Reshaping a nanobody against a bacterial YbhB/YbcL family protein

The surface covered by this nanobody lay on a bacterial YbhB/YbcL family Raf kinase inhibitor-like protein. It took in a helical stretch, parts of several strands and some nearby loops, with acidic and basic side chains interspersed among a few hydrophobic ones.

Target sequence: MEEASVPSIELASPAFAGGEPIPPRYAKGNENLSPPLEWGMPPARTESFALVCDDPDAPGGTWVHWVIYNIPPDVRSLPEGMPRDAELGDGTRQGKNSWGHLGYDGPSPPSGTHRYYFKLYAVDGMLDLEPGATKKELLEMVEGHLLGRGELMGTYRK

Starting nanobody sequence: QVQLQESGGGLVQAGGSLRLSCAASGRPLSFYAVGWFRQAPGKEREFVTAIRWDGGSTNYADSVKGRFTISRDNAKNTAYLQMNSLKPEDTAVYYCAGDIDLDEGEPSDWNYWGQGTQVTVSS

Nothing here was measured: the structures were predicted, and every statement about binding was inferred from them. Residues are numbered sequentially along each chain, not by an antibody convention.

At the start, the nanobody's CDR1 loop met the target's Val6, Glu143 and Arg149, while CDR2 met Arg149 and Glu151. CDR3 reached from the target's helical Lys135, Leu139 and Glu143 to its Arg115, Lys119 and Tyr121. Each trial made one or more substitutions in the incumbent, the best nanobody so far, and was compared with it.

Trial 1. Changing phenylalanine 31 to glycine in CDR1 was predicted to weaken binding. Phe31 had rested against the target's Val6 and made a backbone hydrogen bond to its Arg149, whereas the variant could not be placed reliably. Glycine removes the side chain and loosens the backbone, and either effect could have been responsible. The starting design remained the incumbent.

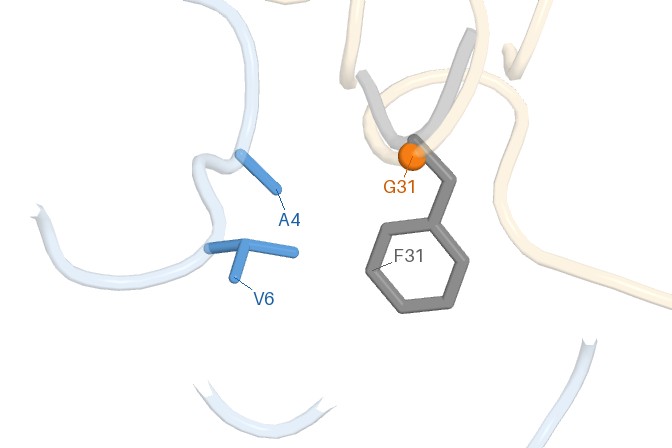
Phenylalanine 31 to glycine beside the target's Ala4 and Val6, with the old side chain in gray, the new residue in orange and target residues in blue. Dashes in these pictures mark polar contacts in a single prediction; the discussion ignores those that don't recur across predictions.

Trial 2. Tyrosine 32 to phenylalanine in CDR1, with glutamate 104 to tyrosine and asparagine 111 to aspartate in CDR3, was predicted to weaken binding greatly. Tyr32 had packed against and hydrogen-bonded to the target's Glu143, Glu104 had formed a salt bridge with its Arg115, and Asn111 had grazed its Glu140. The variant had no dependable pose and was dropped. Losing the hydroxyl at 32 or the charge at 104 may have mattered, but the three effects could not be separated.

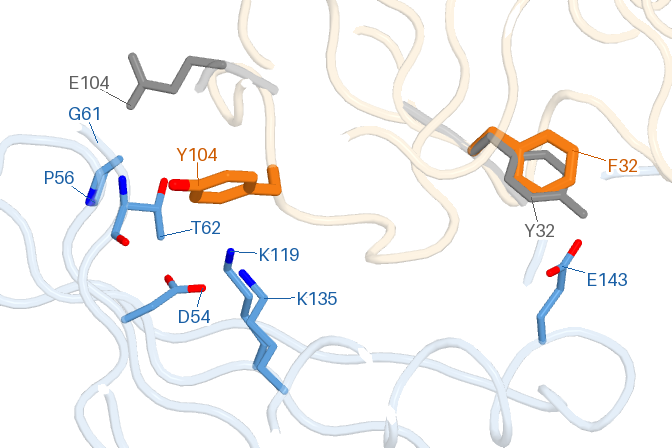
Glutamate 104 to tyrosine and tyrosine 32 to phenylalanine, laid onto the earlier pose, with target residues including Thr62, Lys135 and Glu143.

Trial 3. The substitution of serine 30 to threonine left predicted binding about the same. This CDR1 position had brushed the target's Ala4, Ser5 and Val6, and now brushed its Val6 and Arg149. An extra methyl group apparently added little to such light contact, and Ser30 stayed.

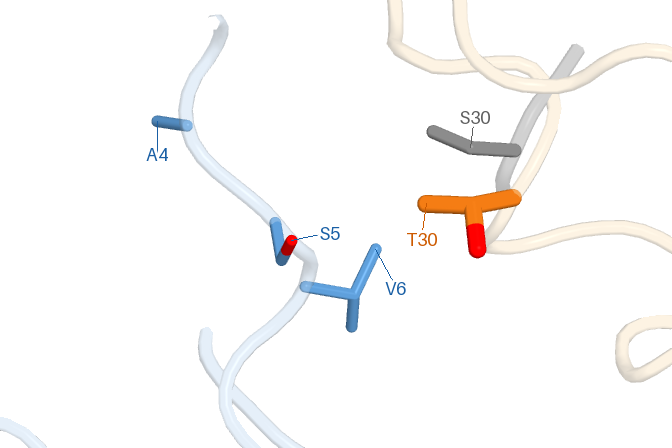
Serine 30 to threonine near the target's Ala4, Ser5 and Val6.

Trial 4. Changing aspartate 101 to serine in CDR3 was predicted to weaken binding sharply. Asp101 had formed salt bridges with the target's Lys119 and Lys135, hydrogen-bonded to its Tyr121 and lain against its Leu139. With short, neutral serine, no trustworthy pose emerged. This single substitution suggested that pairing with two lysines outweighed any repulsion from the target's nearby Asp54. Asp101 was kept.

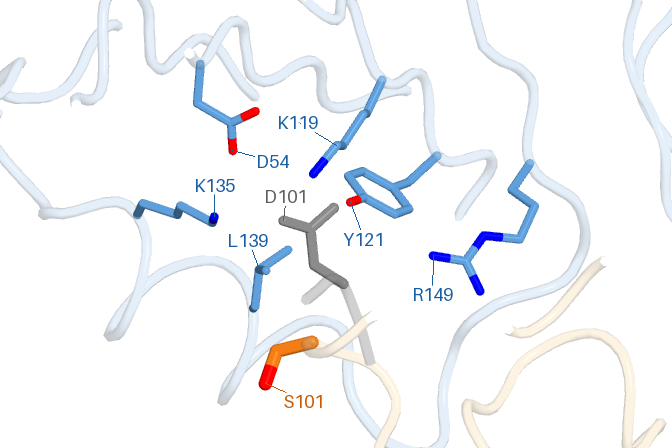
Aspartate 101 to serine among the target's Asp54, Lys119, Tyr121, Lys135 and Leu139.

Trial 5. Isoleucine 100 to arginine, leucine 102 to tryptophan and tyrosine 112 to leucine, all in CDR3, were together predicted to weaken binding severely. Ile100 had packed against the target's Leu139 and Glu143, Leu102 had skimmed its Thr62, and Tyr112 had hydrogen-bonded to its Glu143. A charged arginine beside a hydrophobic leucine was one plausible problem, although the variant's placement was too uncertain to tell. None of the three was retained.

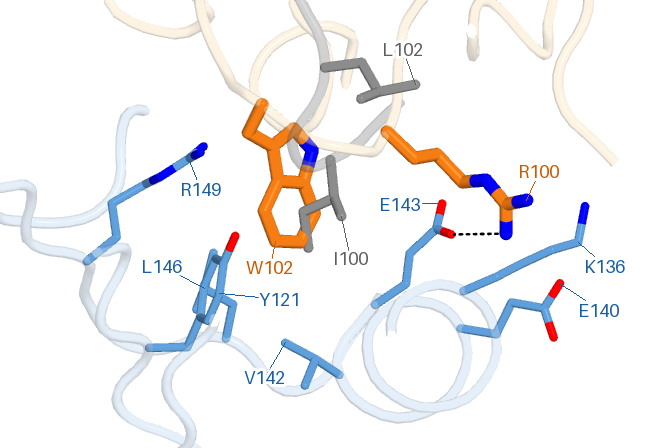
Isoleucine 100 to arginine and leucine 102 to tryptophan, with target residues including Val142, Glu143 and Arg149.

Trial 6. Pairing arginine 27 to tyrosine with aspartate 101 to glutamine was predicted to weaken binding greatly, so the incumbent stood. Arg27, in CDR1, had only lightly touched the target's Glu143 and Gly144. The new contacts could not be established, but glutamine, like serine, offers no charge to the target's two lysines, which made position 101 the likelier cause.

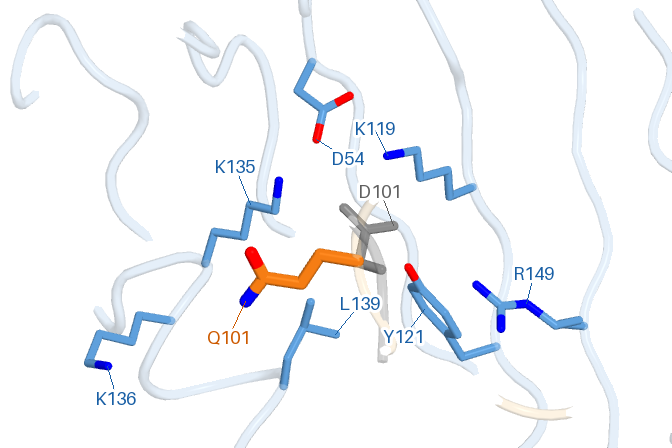
Aspartate 101 to glutamine, with target residues including Lys119, Tyr121 and Lys135.

Trial 7. Changing tyrosine 112 to lysine was predicted to strengthen binding greatly, and the variant became the incumbent. Lys112 still lay against the target's Glu143, but a salt bridge replaced the hydrogen bond. The pose also shifted. The nanobody's Arg27 gained a hydrogen bond to the backbone of target Gly144, its Asp103 a salt bridge with target Lys135, and its Ser108 a backbone hydrogen bond to target Lys136, while its Asp101 stopped packing against Lys135. The benefit may have come from this rearrangement as much as from the new charge pair.

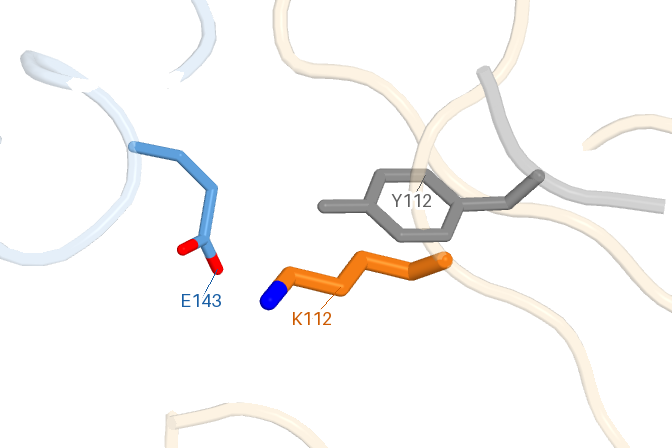
Tyrosine 112 to lysine beside the target's Glu143.

Trial 8. Phenylalanine 31 to isoleucine together with glutamate 104 to serine was predicted to strengthen binding. In the shifted pose, Phe31 had leaned on the target's Pro7 and Leu146; Ile31 leaned on its Glu143 and kept the backbone hydrogen bond to its Arg149. Glu104 had hydrogen-bonded to the target's Thr62, which the shorter Ser104 scarcely reached. Elsewhere, the nanobody's Arg27, Glu106 and Asp109 gained contacts with the target's Glu143, Gly60 and Thr62, respectively, while the recent hydrogen bonds to target Gly144 and Lys136 disappeared. Both substitutions were carried forward, though neither could be credited alone.

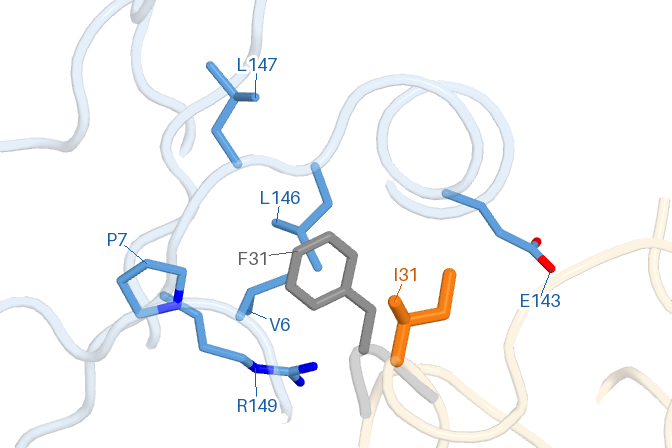
Phenylalanine 31 to isoleucine, with target residues including Pro7, Glu143, Leu146 and Arg149.

Trial 9. Combining tryptophan 53 to phenylalanine in CDR2 with isoleucine 100 to proline was predicted to weaken binding drastically. Trp53 had rested on the target's Arg149. Ile100 had made a backbone hydrogen bond to that arginine and packed against the target's Leu139, Val142 and Glu143. The variant found no convincing pose and was discarded. The smaller ring could have contributed, as could proline, which constrains the backbone and lacks an amide hydrogen.

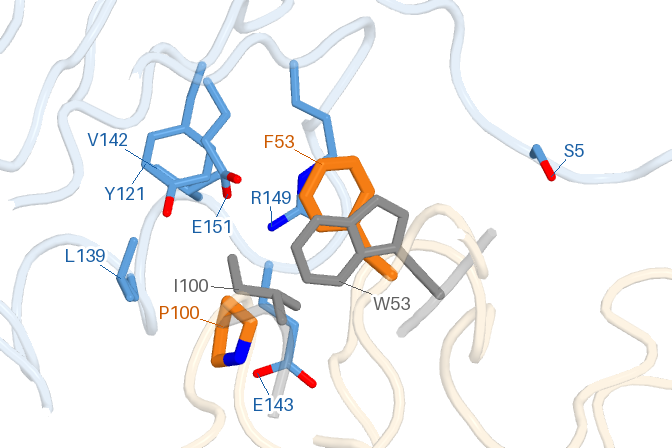
Isoleucine 100 to proline and tryptophan 53 to phenylalanine, with target residues including Leu139, Val142 and Arg149.

Trial 10. On its own, tryptophan 53 to leucine was predicted to weaken binding greatly. Leu53 still packed against the target's Arg149. Meanwhile, the nanobody's Asp103 lost its salt bridge with target Lys135 and its closeness to target Asp54, and the nanobody's Asp101 gained a hydrogen bond to target Tyr121. These changes did not fully explain so large a drop. Perhaps a broad aromatic ring suited arginine's flat, charged end much better than leucine did. Trp53 stayed.

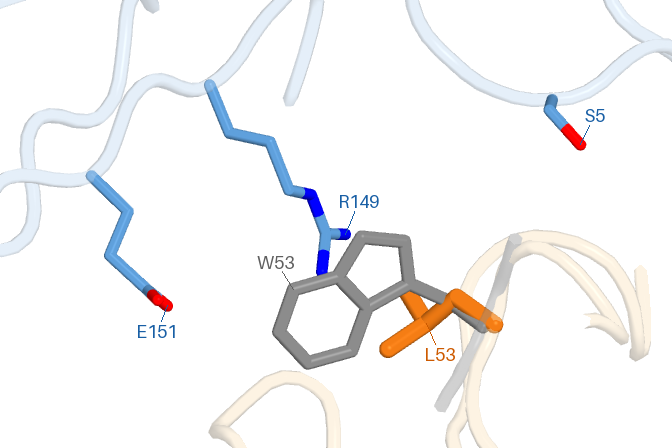
Tryptophan 53 to leucine near the target's Ser5, Arg149 and Glu151.

Trial 11. Arginine 27 to aspartate, isoleucine 100 to valine and aspartate 101 to glycine were jointly predicted to weaken binding severely, leaving the incumbent in place. Arg27 had lain against the target's Glu143, where an aspartate might be repelled. Valine trimmed a side chain that had packed against the target's helix, and glycine removed the carboxylate that had bridged its Lys119 and Lys135. No reliable pose was found, and any of the three could have contributed.

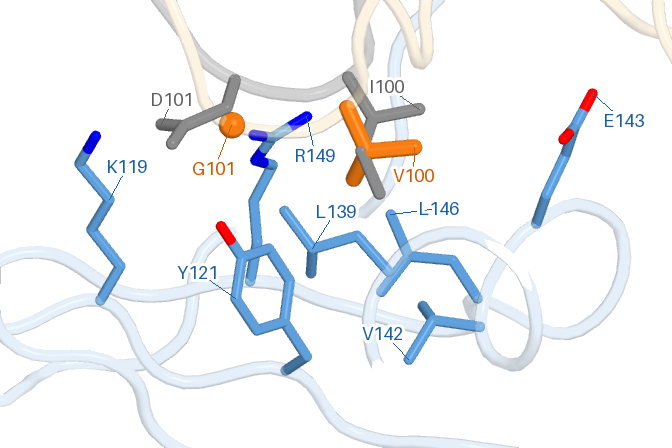
Aspartate 101 to glycine and isoleucine 100 to valine, with target residues including Lys119, Leu139 and Val142.

Trial 12. Changing tyrosine 32 to aspartate and aspartate 101 to tyrosine was predicted to weaken binding by a wide margin. The exchange put a negative charge where Tyr32 had hydrogen-bonded to the target's Glu143, and a bulky neutral ring where Asp101 had paired with its lysines. Both looked like poor chemical matches, although the variant's pose was unresolved. It was set aside.

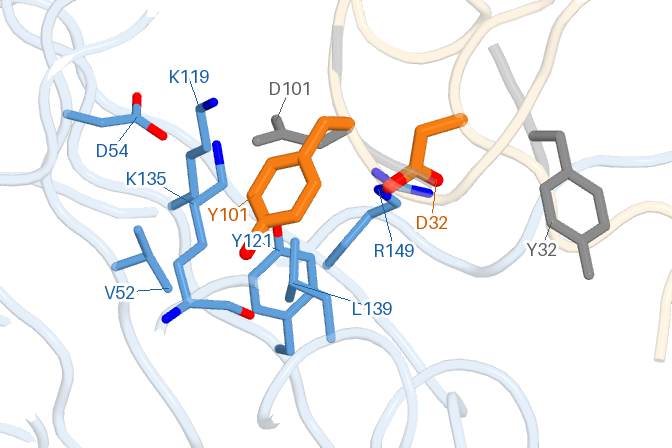
Aspartate 101 to tyrosine and tyrosine 32 to aspartate, laid onto the earlier pose, with target residues including Lys119, Lys135 and Arg149.

Trial 13. Aspartate 103 to glutamine, serine 104 to glycine and aspartate 109 to serine, all in CDR3, were predicted to weaken binding. Asp103 had packed against the target's Thr62 and formed a salt bridge with its Lys135, whereas Gln103 merely grazed its Pro56. Ser109 lost the hydrogen bonds Asp109 had made to target Thr62, and position 104 remained marginal. Removing the two carboxylates probably cost more than the nanobody's Ile31 gained by newly touching target Val6. The incumbent was retained.

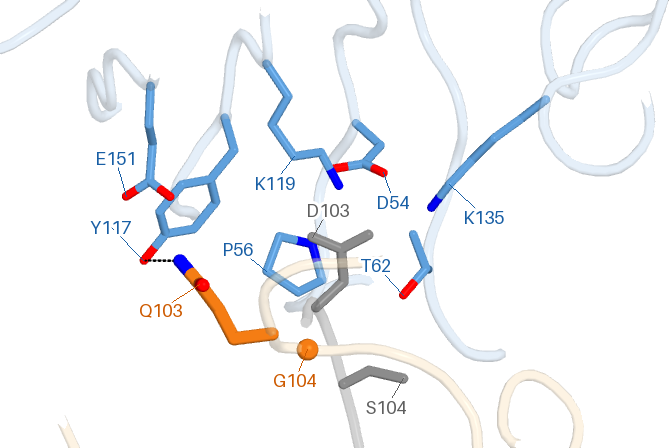
Aspartate 103 to glutamine and serine 104 to glycine, with target residues including Pro56, Thr62 and Lys135.

Trial 14. Reverting lysine 112 to tyrosine made little difference to predicted binding, and Lys112 was kept. A hydrogen bond and packing replaced the salt bridge with the target's Glu143. The nanobody's Asn111 gained a hydrogen bond to target Lys136, while its Ile100 lost contact with target Val142. The large advantage of lysine in trial 7 therefore seemed to depend on context: with Ile31 and Ser104 present, either residue served.

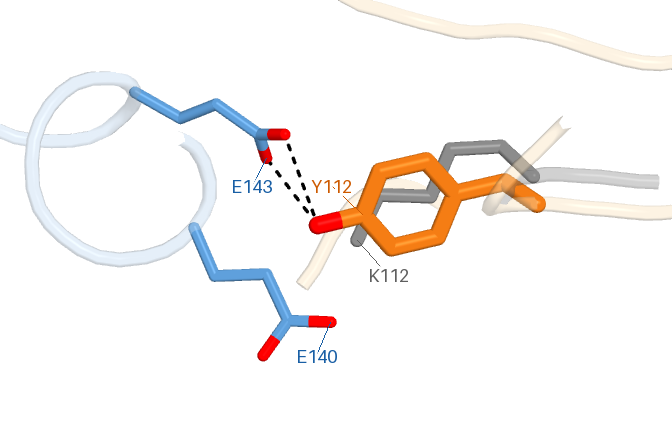
Lysine 112 to tyrosine beside the target's Glu140 and Glu143.

Trial 15. Serine 30 to leucine in CDR1, with leucine 102 to proline and glutamate 106 to glutamine in CDR3, was predicted to strengthen binding. Where Ser30 had hardly reached the target, the larger, hydrophobic Leu30 settled against its Ser5 and Val6. Position 102 had no steady contact before or after, and Gln106 gave up the packing of Glu106 against the target's Gly60 and Gly61. The nanobody's Asp103 gained a backbone hydrogen bond to target Thr62, while its Asp109 lost a bond to that residue's backbone. The new packing at position 30 was a plausible source of the gain, but so was stiffening of the loop by proline. All three substitutions entered the incumbent.

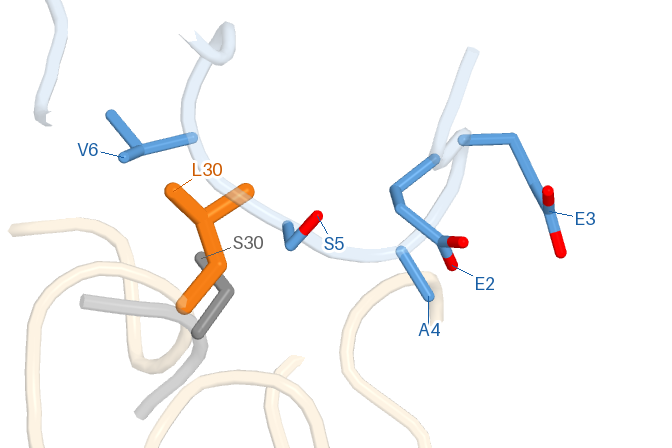
Serine 30 to leucine alongside the target's Glu2, Glu3, Ala4, Ser5 and Val6.

Trial 16. Tryptophan 53 to glutamate, aspartate 101 to glutamate and aspartate 103 to tyrosine were together predicted to weaken binding greatly. The nanobody adopted a different pose. Position 53 left the target's Arg149 and formed salt bridges with its Lys119 and Lys135, close to its Asp54. Glu101 kept a bridge to target Lys135 but lost Lys119, and Tyr103 traded target Thr62 and Lys135 for packing against Lys136. The new salt bridges evidently did not compensate for the lost arrangement, and the variant was rejected.

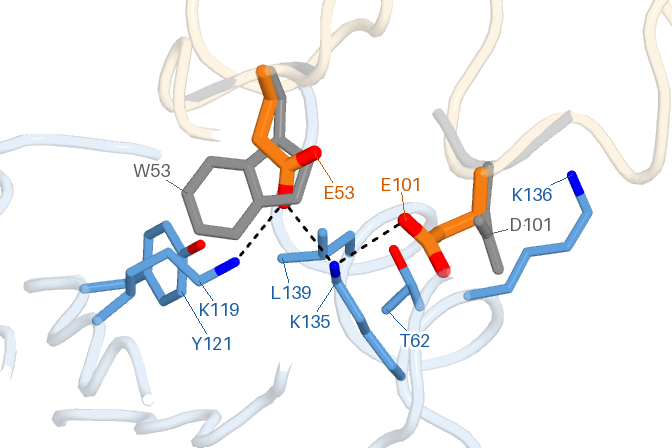
Aspartate 101 to glutamate and tryptophan 53 to glutamate, with the old nanobody laid onto the new pose, near target residues including Lys119, Lys135 and Lys136.

The best design overall came from trial 15 and was predicted to bind far more strongly than the starting nanobody. It differed from the start in carrying Leu30, Ile31, Pro102, Ser104, Gln106 and Lys112, and its interface was modelled with confidence.

Final nanobody sequence: QVQLQESGGGLVQAGGSLRLSCAASGRPLLIYAVGWFRQAPGKEREFVTAIRWDGGSTNYADSVKGRFTISRDNAKNTAYLQMNSLKPEDTAVYYCAGDIDPDSGQPSDWNKWGQGTQVTVSS

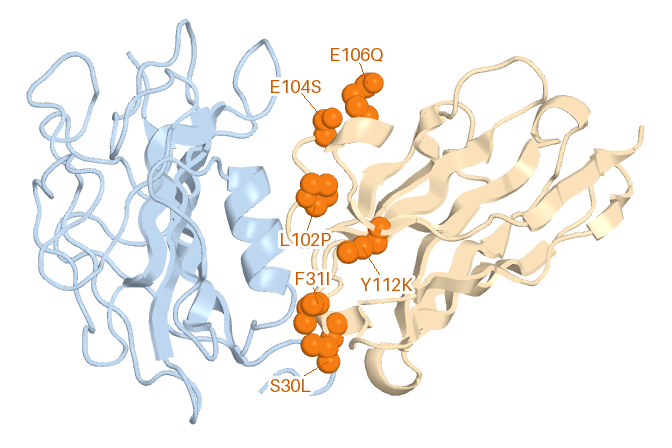
The whole final complex, with the target in pale blue, the nanobody in pale orange and the side chains that differ from the start as orange spheres.

For this target, the predictions favored an acidic CDR3 facing the lysines: nanobody Asp101 bridging target Lys119 and Lys135, probably helped by nanobody Asp103. They also favored tryptophan at position 53 against the target's Arg149, which made backbone hydrogen bonds with the nanobody's Ile31 and Ile100 as well. Around the target's Glu143, the preferred nanobody placed positive charges and hydrogen-bond donors, namely Arg27, Tyr32, Asn111 and Lys112, although tyrosine did as well at 112 in one background. Hydrophobic side chains completed the fit, with Ile100 on the target's Leu139 and Val142, and Leu30 on its Ser5 and Val6, though support for these two came only from combined substitutions.

The clearest things to avoid, each predicted to weaken binding by itself, were serine in place of the acid at 101, leucine in place of the ring at 53, and glycine at 31. Variants that put acids at nanobody positions 27 or 32, near the target's Glu143, or that replaced the nanobody's Ile100 also fared poorly in the predictions, but always alongside other substitutions.